The target is TFB5, a small subunit of the eukaryotic transcription and DNA repair factor TFIIH. The site is a helical surface that mixes nonpolar side chains with charged ones, next to a very acidic tail. The binder is an antibody Fv. Every structure here, and whether each change helps or harms binding, comes from computation and has not been checked by experiment.

Target sequence: MPKAVKGALLQCDPPQMAMVRKIDRETNNAYIIEEIDDHTCLVKENKVEEIKAKVKELMDAAMGVDDEDNDDKDSDLD

Starting Fv: VH: EVQLLESGGGVVQPGGSLRLSCAASGFTNDYLEMNWVRQAPGRGLEWVSAILGNGTFIYYADSVKGRFTISRDNSKNTLYLQMNSLRAEDTAVYYCAKGVLVTIGGNFELYIEYWGQGTLVTVSS VL: DIVMTQSPLSLPVTPGEPASISCRSSQSLQLIEGYSALDWYLQKPGQSPQLLIYLSSNRASGVPDRFSGSGSGTDFTLKISRVEAEDVGVYYCMQEWHYPLTFGQGTRLEIK

Folding the sequences together gives this model.
């Protein structure tokens, strides 16, 4: 009988998701539990705010874009 | 034009310390990854440390963990390597190297494109 | 750590002849079809390393067409179709899959 996976859904646009995947690979899978689709992944519950902040910082550094947030929030898992 | 210029190398006794600097110029909107890479005399290249963003992630080779500290000052466009507890095997030319970010098939990837001229660190009795 | 193994370590070549250098990784570096986290560098005598090929097969700016990279997964090849005197130096592969970044041992190309 499978157990429910404890985590938080992170909703991202495709460039943000790409950065999440890159960070996860580089940190030897410190964040992602499962990729759900191109705009959603399940991340460790205690890491969700950390990964959101780090993605924003690295995206801003890499592209020199404004600090405009993506306001899409991840959904809690049941 | 991207330019990287290392300084701070020299001769030091075992157990001593040195601080390397890398002055960077020629880029403004792609300052994601900076690296130190070293090369012992007559030997191959060895990656030492990387810093991403303003310190968002910092990585070290196992051979230098606990002894070396990478940092950057973006207001001065300068990368640093503080080297403590130096050993004879740390003798090398130390290169500053900059990563470039590209998008490939909807993913971000880094590769090191720019290298400084290197600065020599000699650790000898 | 990902171990990178190059062969040959020494490569004497007659000018005008082709050269081929192999690099093998201890795990797959494949990102997507056609792209792997593997770069090639040339260090000419007395110089800093310079990028030749990034992401397995992409020539860096200013690199002549005689250089090409290929391979995927764990096996990669750098080819020089016609070696010129200016190609002398040590060639390194490097993986960028994850940290620590690791290099092959180097291949010293020399002109006979």
């Amino acid at each position: 009988m499978p157990k429910a996976v404890k985590g938080a859904l992170l909703q991202c646009d495709p460039p943000q998701m790409a950065m999440v995947r890159k960070i996860d690979r580089e940190t030897n899978n410190a964040y992602i539990i499962e990729e759900i689709d191109d705009h959603t992944c399940l991340v460790k519950e205690n890491k969700v705010e950390e990964i959101k902040a780090k993605v924003k910082e690295l995206m801003d550094a890499a592209m020199g874009v404004d600090d405009e947030d993506n306001d899409d929030k991840d959904s809690d898992l049941d | 034009e991207v330019q990287l210029l290392e300084s701070g190398g020299g001769v030091v006794q075992p157990g001593g310390s040195l601080r390397l600097s890398c002055a960077a110029s020629g880029f403004t909107n792609d300052y994601l990854e900076m690296n130190w890479v070293r090369q012992a005399p007559g030997r191959g290249l060895e990656w030492v440390s990387a810093i991403l963003g303003n310190g968002t992630f910092i990585y070290y080779a196992d051979s230098v963990k606990g002894r070396f500290t990478i940092s950057r000052d973006n207001s001065k466009n300068t990368l640093y390597l503080q080297m403590n507890s130096l050993r004879a095997e740390d003798t090398a030319v130390y290169y500053c190297a900059k990563g470039v970010l590209v998008t490939i098939g909807g993913n971000f990837e880094l590769y090191i494109e720019y290298w400084g001229q290197g600065t020599l660190v000699t650790v000898s009795s | 750590d990902i171990v990178m193994t190059q062969s040959p370590l020494s490569l004497p070549v007659t000018p005008g002849e082709p050269a081929s250098i192999s690099c093998r990784s201890s795990q797959s570096l494949q990102l997507i079809e056609g792209y792997s986290a593997l770069d090639w560098y040339l260090q000419k005598p007395g110089q800093s390393p310079q990028l030749l090929i990034y992401l397995s097969s992409n020539r860096a700016s200013g690199v002549p067409d005689r250089f090409s990279g290929s391979g995927s997964g764990t096996d990669f090849t750098l080819k020089i179709s016609r070696v010129e005197a200016e190609d002398v130096g040590v060639y390194y592969c490097m993986q960028e899959w994850h940290y620590p970044l690791t290099f092959g041992q180097g291949t010293r190309l020399e002109i006979k």

Numbering runs sequentially along each chain, without an antibody numbering scheme. Binder residues are labelled heavy or light, and unlabelled residues belong to the target. Each trial is compared with the parent sequence, the best design up to that point.

In the starting model, CDR-H2 lies against K54, E57 and L58. In CDR-H3, heavy F108 rests on a nonpolar patch around A18 and M19, and heavy E109 forms a salt bridge with R25. CDR-L3 meets R25 and E26.

Trial 1 makes heavy N54R and heavy E109W, and predicted binding is reduced. In the parent sequence, heavy N54 only grazes E57, while heavy E109 pairs with R25. The variant cannot be placed reliably on the target, so its new contacts are unknown. Tryptophan cannot form a salt bridge, which makes that loss a plausible cause, though the two substitutions are not separated.

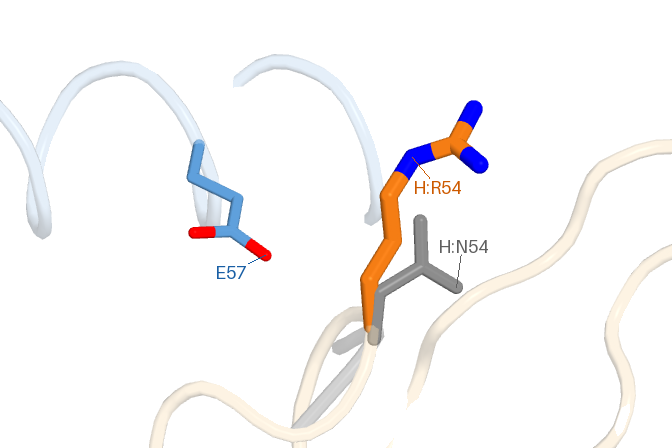
Heavy N54R near E57, with the variant laid onto the parent's pose; in the close-ups the old side chain is gray, the new one orange and target residues blue. Dashes in these pictures mark polar contacts in a single prediction; a bond that most other predictions lack is treated as absent in the text.

Trial 2, heavy N29F with light W97Y, ranks lower. Heavy N29 in CDR-H1 brushes A61 and G64, whereas light W97 lies against R25 and makes a backbone hydrogen bond to it. No dependable pose emerges. Tyrosine offers an arginine a smaller aromatic face than tryptophan does, but the bulky phenylalanine could also be responsible.

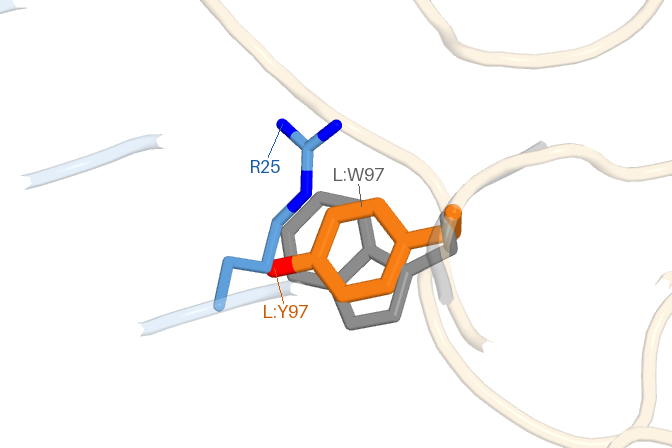
Light W97Y beside R25, with the variant overlaid on the parent's pose.

In trial 3, heavy N29W and heavy N107K give a poorer predicted binder. Heavy N107 in CDR-H3 hydrogen-bonds to R21, and a lysine there would bring like charges together. The model leaves the pose unresolved, so crowding by tryptophan near G64 remains another possibility.

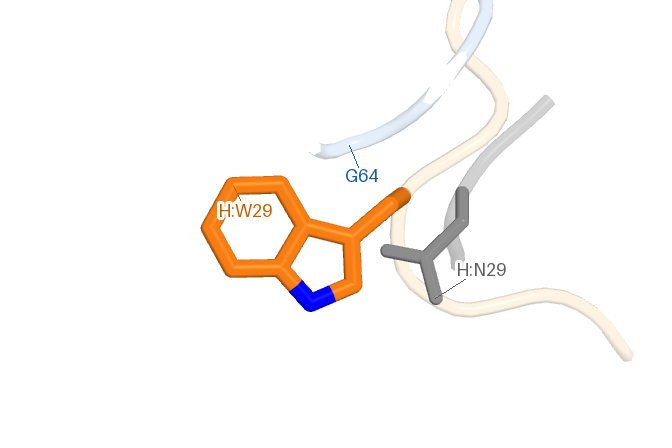
Heavy N29W near G64, with the variant superimposed on the parent's pose.

Trial 4 combines heavy Y31R, heavy L32I and heavy T103R, and predicted binding is improved. In CDR-H1, heavy I32 packs against A61, which the leucine only skimmed, and heavy R31 stays as marginal to A61 as the tyrosine was. Heavy R103 just reaches P15, where the threonine had no steady partner, and heavy L101 gains packing on K22. Closer packing may help, as may extra positive charge against an acidic target, but no single substitution can take the credit. All three enter the parent sequence.

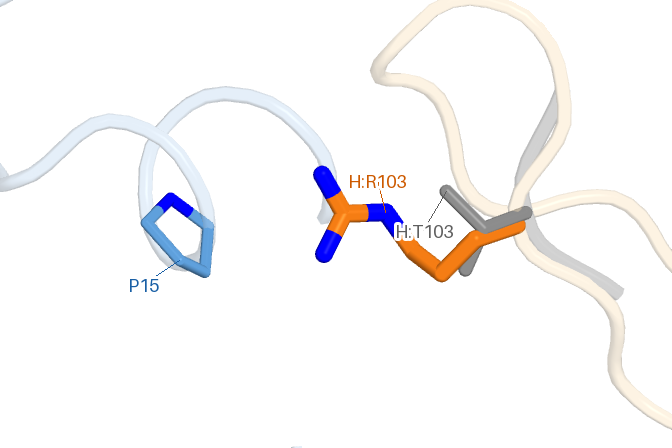
Heavy T103R near P15, with the earlier binder laid onto the new pose.

Trial 5 pairs the reversion heavy I32L with heavy F57W and is predicted to be strongly deleterious. Heavy I32 rests on A61, and heavy F57 in CDR-H2 nestles among I23, T27, K54 and L58. The variant's placement is uncertain. The larger indole may not fit the space the phenyl ring fills, and the reversion may also give up useful packing.

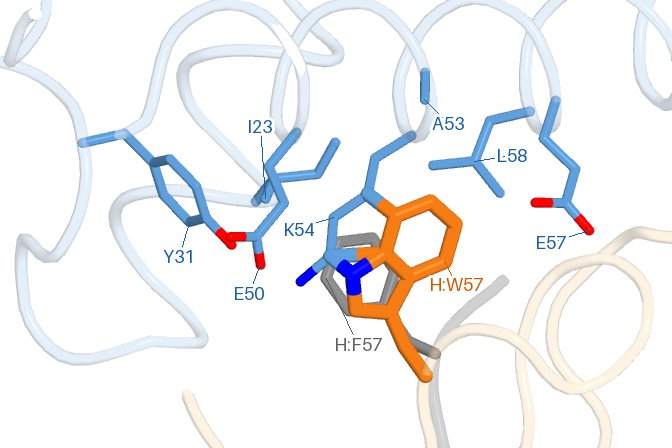
Heavy F57W with target residues including I23, K54, E57 and L58.

With heavy G53V and heavy T56A, trial 6 ranks far lower. Heavy T56 packs against K54, E57 and L58, hydrogen-bonds to E57 and makes a backbone hydrogen bond to K54. Heavy G53 sits at the edge of L58. Alanine lacks threonine's hydroxyl, and valine adds bulk where the loop had no side chain, so either could explain why no convincing complex is found.

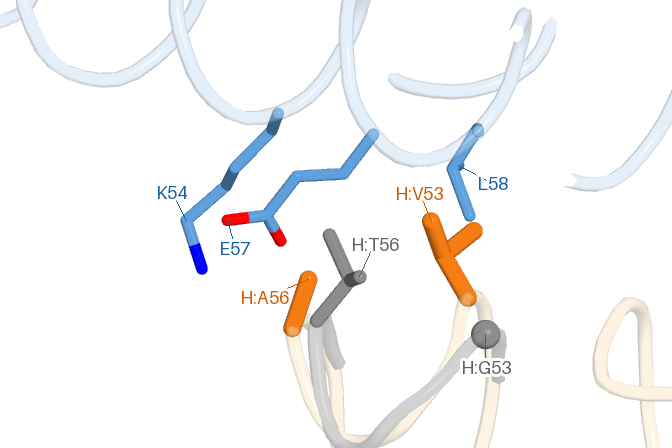
Heavy T56A and heavy G53V near K54, E57 and L58, with the variant laid onto the parent's pose.

Trial 7 introduces heavy I32H and heavy F57Y, and the model finds the variant much less likely to bind. Both add polar atoms to side chains that make nonpolar contacts, one on A61 and the other around I23 and L58. Burying such atoms without hydrogen-bond partners is costly, although this is only an inference because the new pose is undetermined.

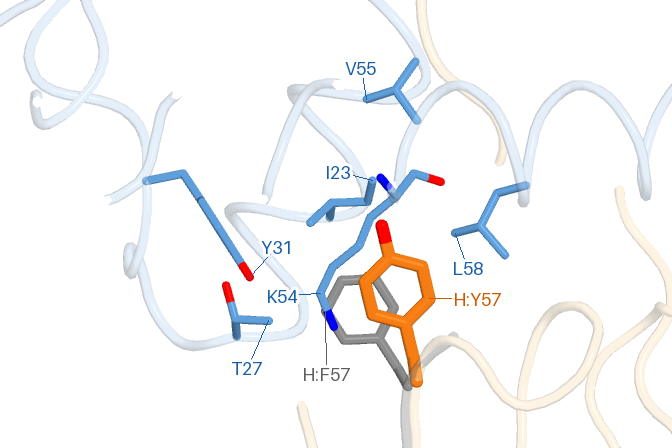
Heavy F57Y among I23, T27, K54 and L58, with the variant overlaid on the parent's pose.

For trial 8, heavy I32L, light W97L and light L101P together reduce predicted binding sharply. The first two alter the packing on A61 and remove the aromatic ring from R25. Light L101 has no steady target contact, but proline could reshape CDR-L3. With no trustworthy pose, these explanations cannot be told apart.

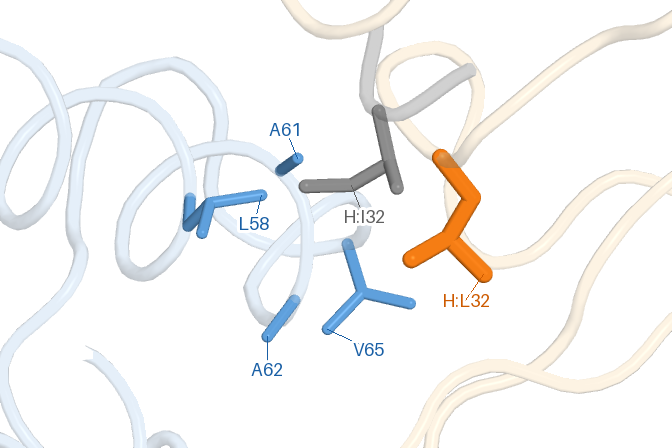
Heavy I32L near L58, A61, A62 and V65.

Trial 9, heavy I104Y with light Y99W, yields a better predicted binder. Heavy position 104 makes no lasting target contact before or after. Light W99 keeps the tyrosine's packing on E26 and adds a backbone-to-backbone hydrogen bond with it, which suggests that the larger ring seats CDR-L3 differently.

The rest of the interface shifts too. Light E96 gains a backbone hydrogen bond to R25, and heavy F108 reaches P15, while heavy E109 comes close to the like-charged E26. Heavy T56 loses its backbone bond to K54, heavy F57 leaves T27, and heavy L101 leaves K22. The benefit belongs to the pair, and both substitutions are carried forward.

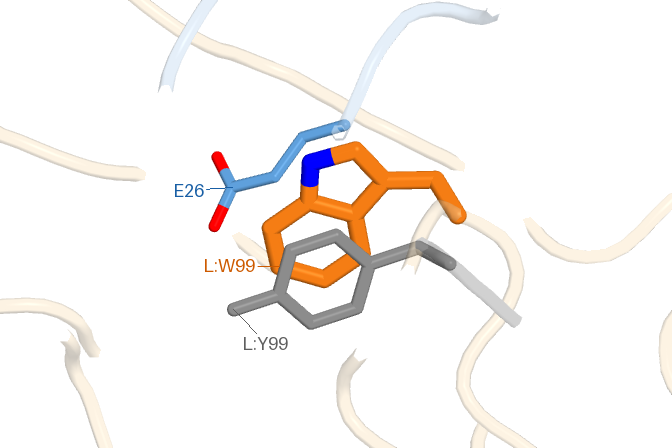
Light Y99W beside E26.

Trial 10 makes heavy L52S and heavy E113D, and predicted binding is greatly improved. Heavy L52 had no stable contact, but the serine hydrogen-bonds to E57. Around it, heavy G53 gains a backbone hydrogen bond to E57, heavy N54 packs on that residue, and heavy Y59 hydrogen-bonds to K54. A small hydroxyl side chain suits a carboxylate and probably lets CDR-H2 settle closer. Heavy position 113 stays out of steady contact, though an indirect contribution cannot be excluded. Both substitutions join the parent sequence.

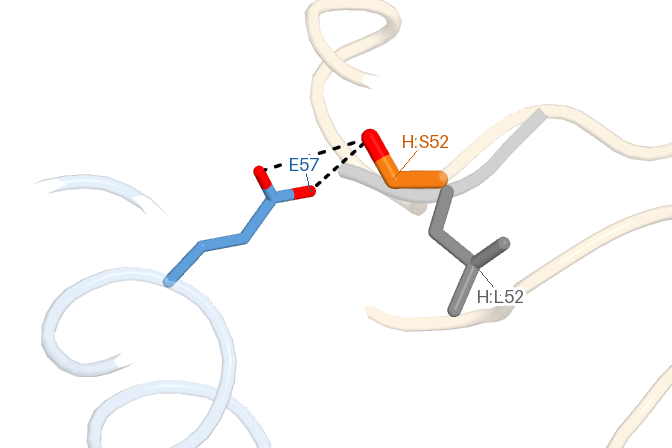
Heavy L52S beside E57.

In trial 11, heavy S52Y, heavy L101D and light Y35D make a far poorer predicted binder. Tyrosine replaces the compact serine that bonds to E57. One aspartate replaces a leucine lying on nonpolar A61 and A62, and the other replaces a CDR-L1 tyrosine that brushes acidic D69. Crowding, charge burial and repulsion are all plausible, but the variant has no well-defined pose to decide among them.

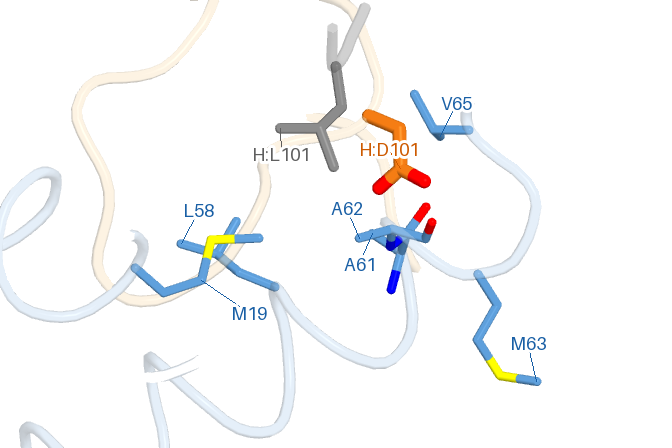
Heavy L101D near M19, L58, A61 and A62, with the variant superimposed on the parent's pose.

Trial 12 combines heavy N54R and light H98R and is predicted to be roughly neutral. Heavy R54 keeps the asparagine's packing and backbone hydrogen bond at E57, and adds packing and a salt bridge at D60. Light R98, like the histidine, packs on E26 and hydrogen-bonds to N28. An exposed salt bridge often gains little, because both partners must shed water. The parent sequence is retained. This tolerance of heavy N54R points toward heavy E109W as the problem in trial 1, although the background has since changed.

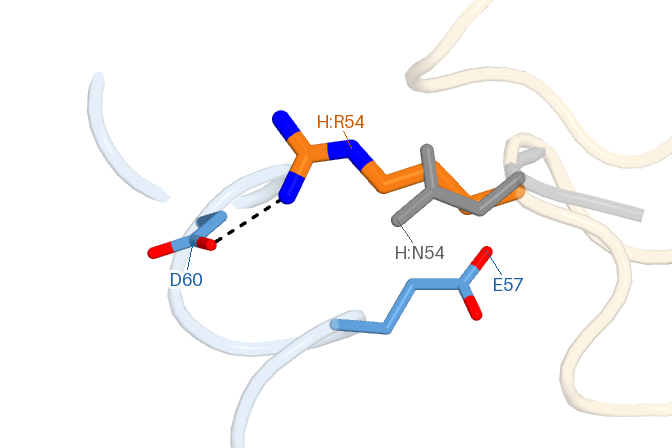
Heavy N54R with E57 and D60.

Heavy F57Y, heavy V102L and heavy F108L, in trial 13, rank much lower. In the present parent sequence, heavy F57 lies on A53 and K54, heavy V102 on E68, and heavy F108 across P15, A18, M19 and A62. Leucine would probably cover that last patch less fully. However, the complex is not modelled with confidence, and heavy F57Y also appeared in the poorly ranked trial 7.

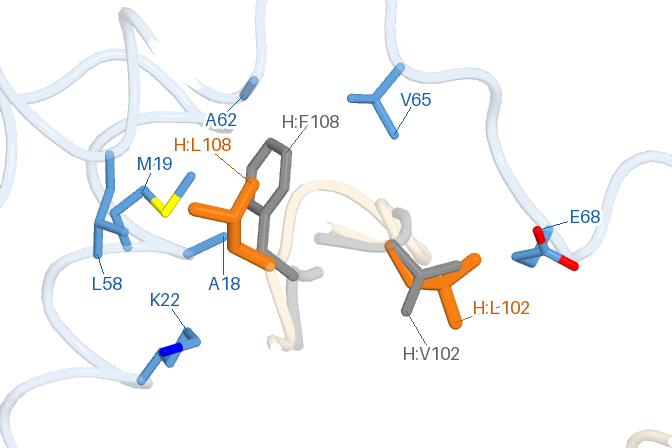
Heavy F108L and heavy V102L near A18, M19, A62 and E68, with the variant laid onto the parent's pose.

Trial 14 brings in heavy L110D and light W97F, and predicted binding is greatly reduced. Heavy L110 packs against K22. Aspartate might seem a natural partner, but much of a lysine side chain is hydrocarbon, which leucine matches better. Phenylalanine also shrinks the ring against R25. Either loss may matter, and no reliable pose shows what replaces these contacts.

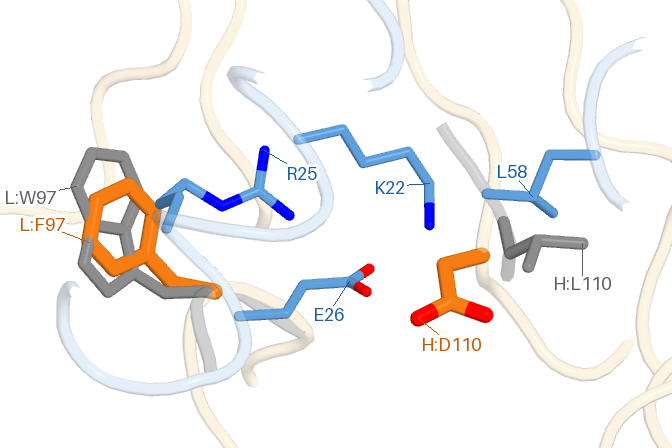
Light W97F and heavy L110D near K22, R25 and E26, with the variant overlaid on the parent's pose.

In trial 15, heavy F57L and light Y35F are predicted to be highly deleterious. Leucine removes the flat ring from A53 and K54, and light F35 lacks the hydroxyl of a tyrosine that scarcely reaches D69. The pose is again uncertain. Every variant replacing heavy F57 has ranked far lower, which suggests a preference for phenylalanine, though each carried other substitutions.

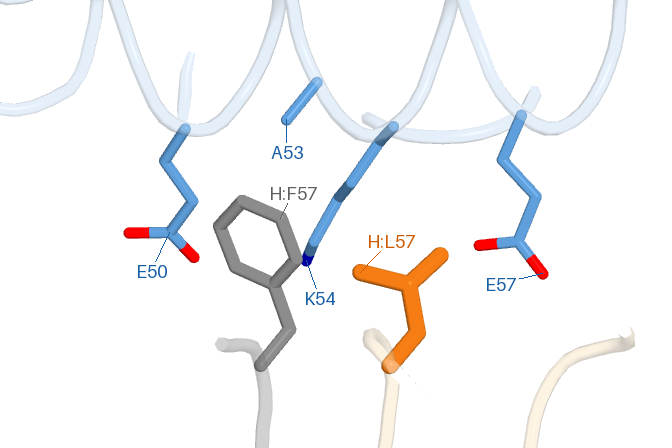
Heavy F57L with E50, A53, K54 and E57.

Trial 16, heavy Y59F with light Y54Q, is far less likely to bind, by the model. Heavy Y59 hydrogen-bonds to K54, and light Y54, a framework residue, hydrogen-bonds to E68. Phenylalanine has no hydroxyl, and glutamine is shorter and more flexible than tyrosine. Both bonds may therefore be lost, but the variant cannot be positioned well enough to tell.

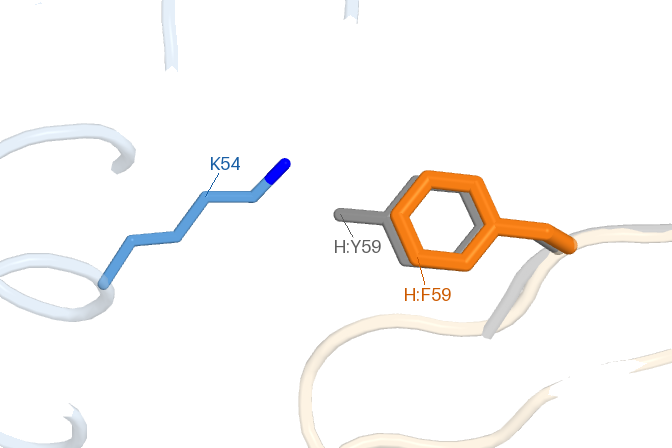
Heavy Y59F near K54, with the variant superimposed on the parent's pose.

Trial 17 makes heavy G53P and heavy F108H, and the variant ranks lower. Heavy P53 packs on E57 but loses the glycine's backbone hydrogen bond, consistent with proline having no amide hydrogen. Heavy H108 keeps M19 and A62 but gives up P15 and A18, and heavy L110 no longer packs on K22. A smaller, more polar ring seems a poorer match for this patch, although either substitution could drive the decline.

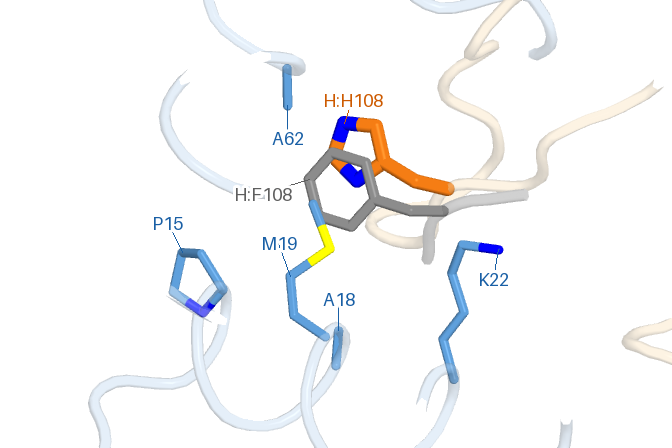
Heavy F108H with P15, A18, M19, K22 and A62.

The best design overall is the one from trial 10. It carries heavy Y31R, L32I, L52S, T103R, I104Y and E113D, together with light Y99W. It is a far better predicted binder than the starting Fv, and its modelled interface is moderately confident.

Final Fv: VH: EVQLLESGGGVVQPGGSLRLSCAASGFTNDRIEMNWVRQAPGRGLEWVSAISGNGTFIYYADSVKGRFTISRDNSKNTLYLQMNSLRAEDTAVYYCAKGVLVRYGGNFELYIDYWGQGTLVTVSS VL: DIVMTQSPLSLPVTPGEPASISCRSSQSLQLIEGYSALDWYLQKPGQSPQLLIYLSSNRASGVPDRFSGSGSGTDFTLKISRVEAEDVGVYYCMQEWHWPLTFGQGTRLEIK

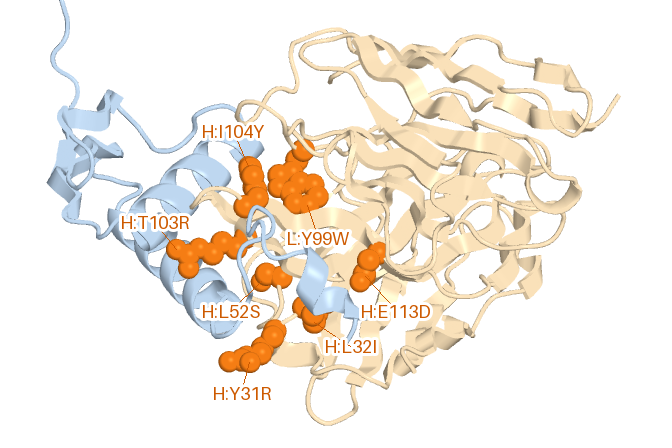
The final complex, with the target pale blue, the binder pale orange and side chains that differ from the start shown as orange spheres.

Because substitutions were always made in groups, the preferences at individual positions are inferences. The predictions favor a compact, polar CDR-H2 around E57, with serine at heavy 52, glycine at heavy 53 and threonine at heavy 56 providing hydrogen bonds. Beside these, K54 is met by phenylalanine at heavy 57 and the tyrosine hydroxyl of heavy 59. The nonpolar surface of P15, A18, M19, A61 and A62 suits heavy F108 and heavy L101, and the stem of K22 suits heavy L110.

Around R25 and E26, the predictions favor glutamate at heavy 109 and tryptophans at light 97 and 99. The acidic tail, D67 to D69, is held by backbone hydrogen bonds from heavy R103, heavy G105 and heavy G106, and by light Y54. Heavy 54 and light 98 tolerate arginine without a predicted gain. The changes to avoid, by the model, are added bulk at heavy 52 or 53, charged or polar groups on the nonpolar contacts, like charges facing R21 or the tail, and replacement of heavy F57, heavy F108 or light W97, even by a similar side chain.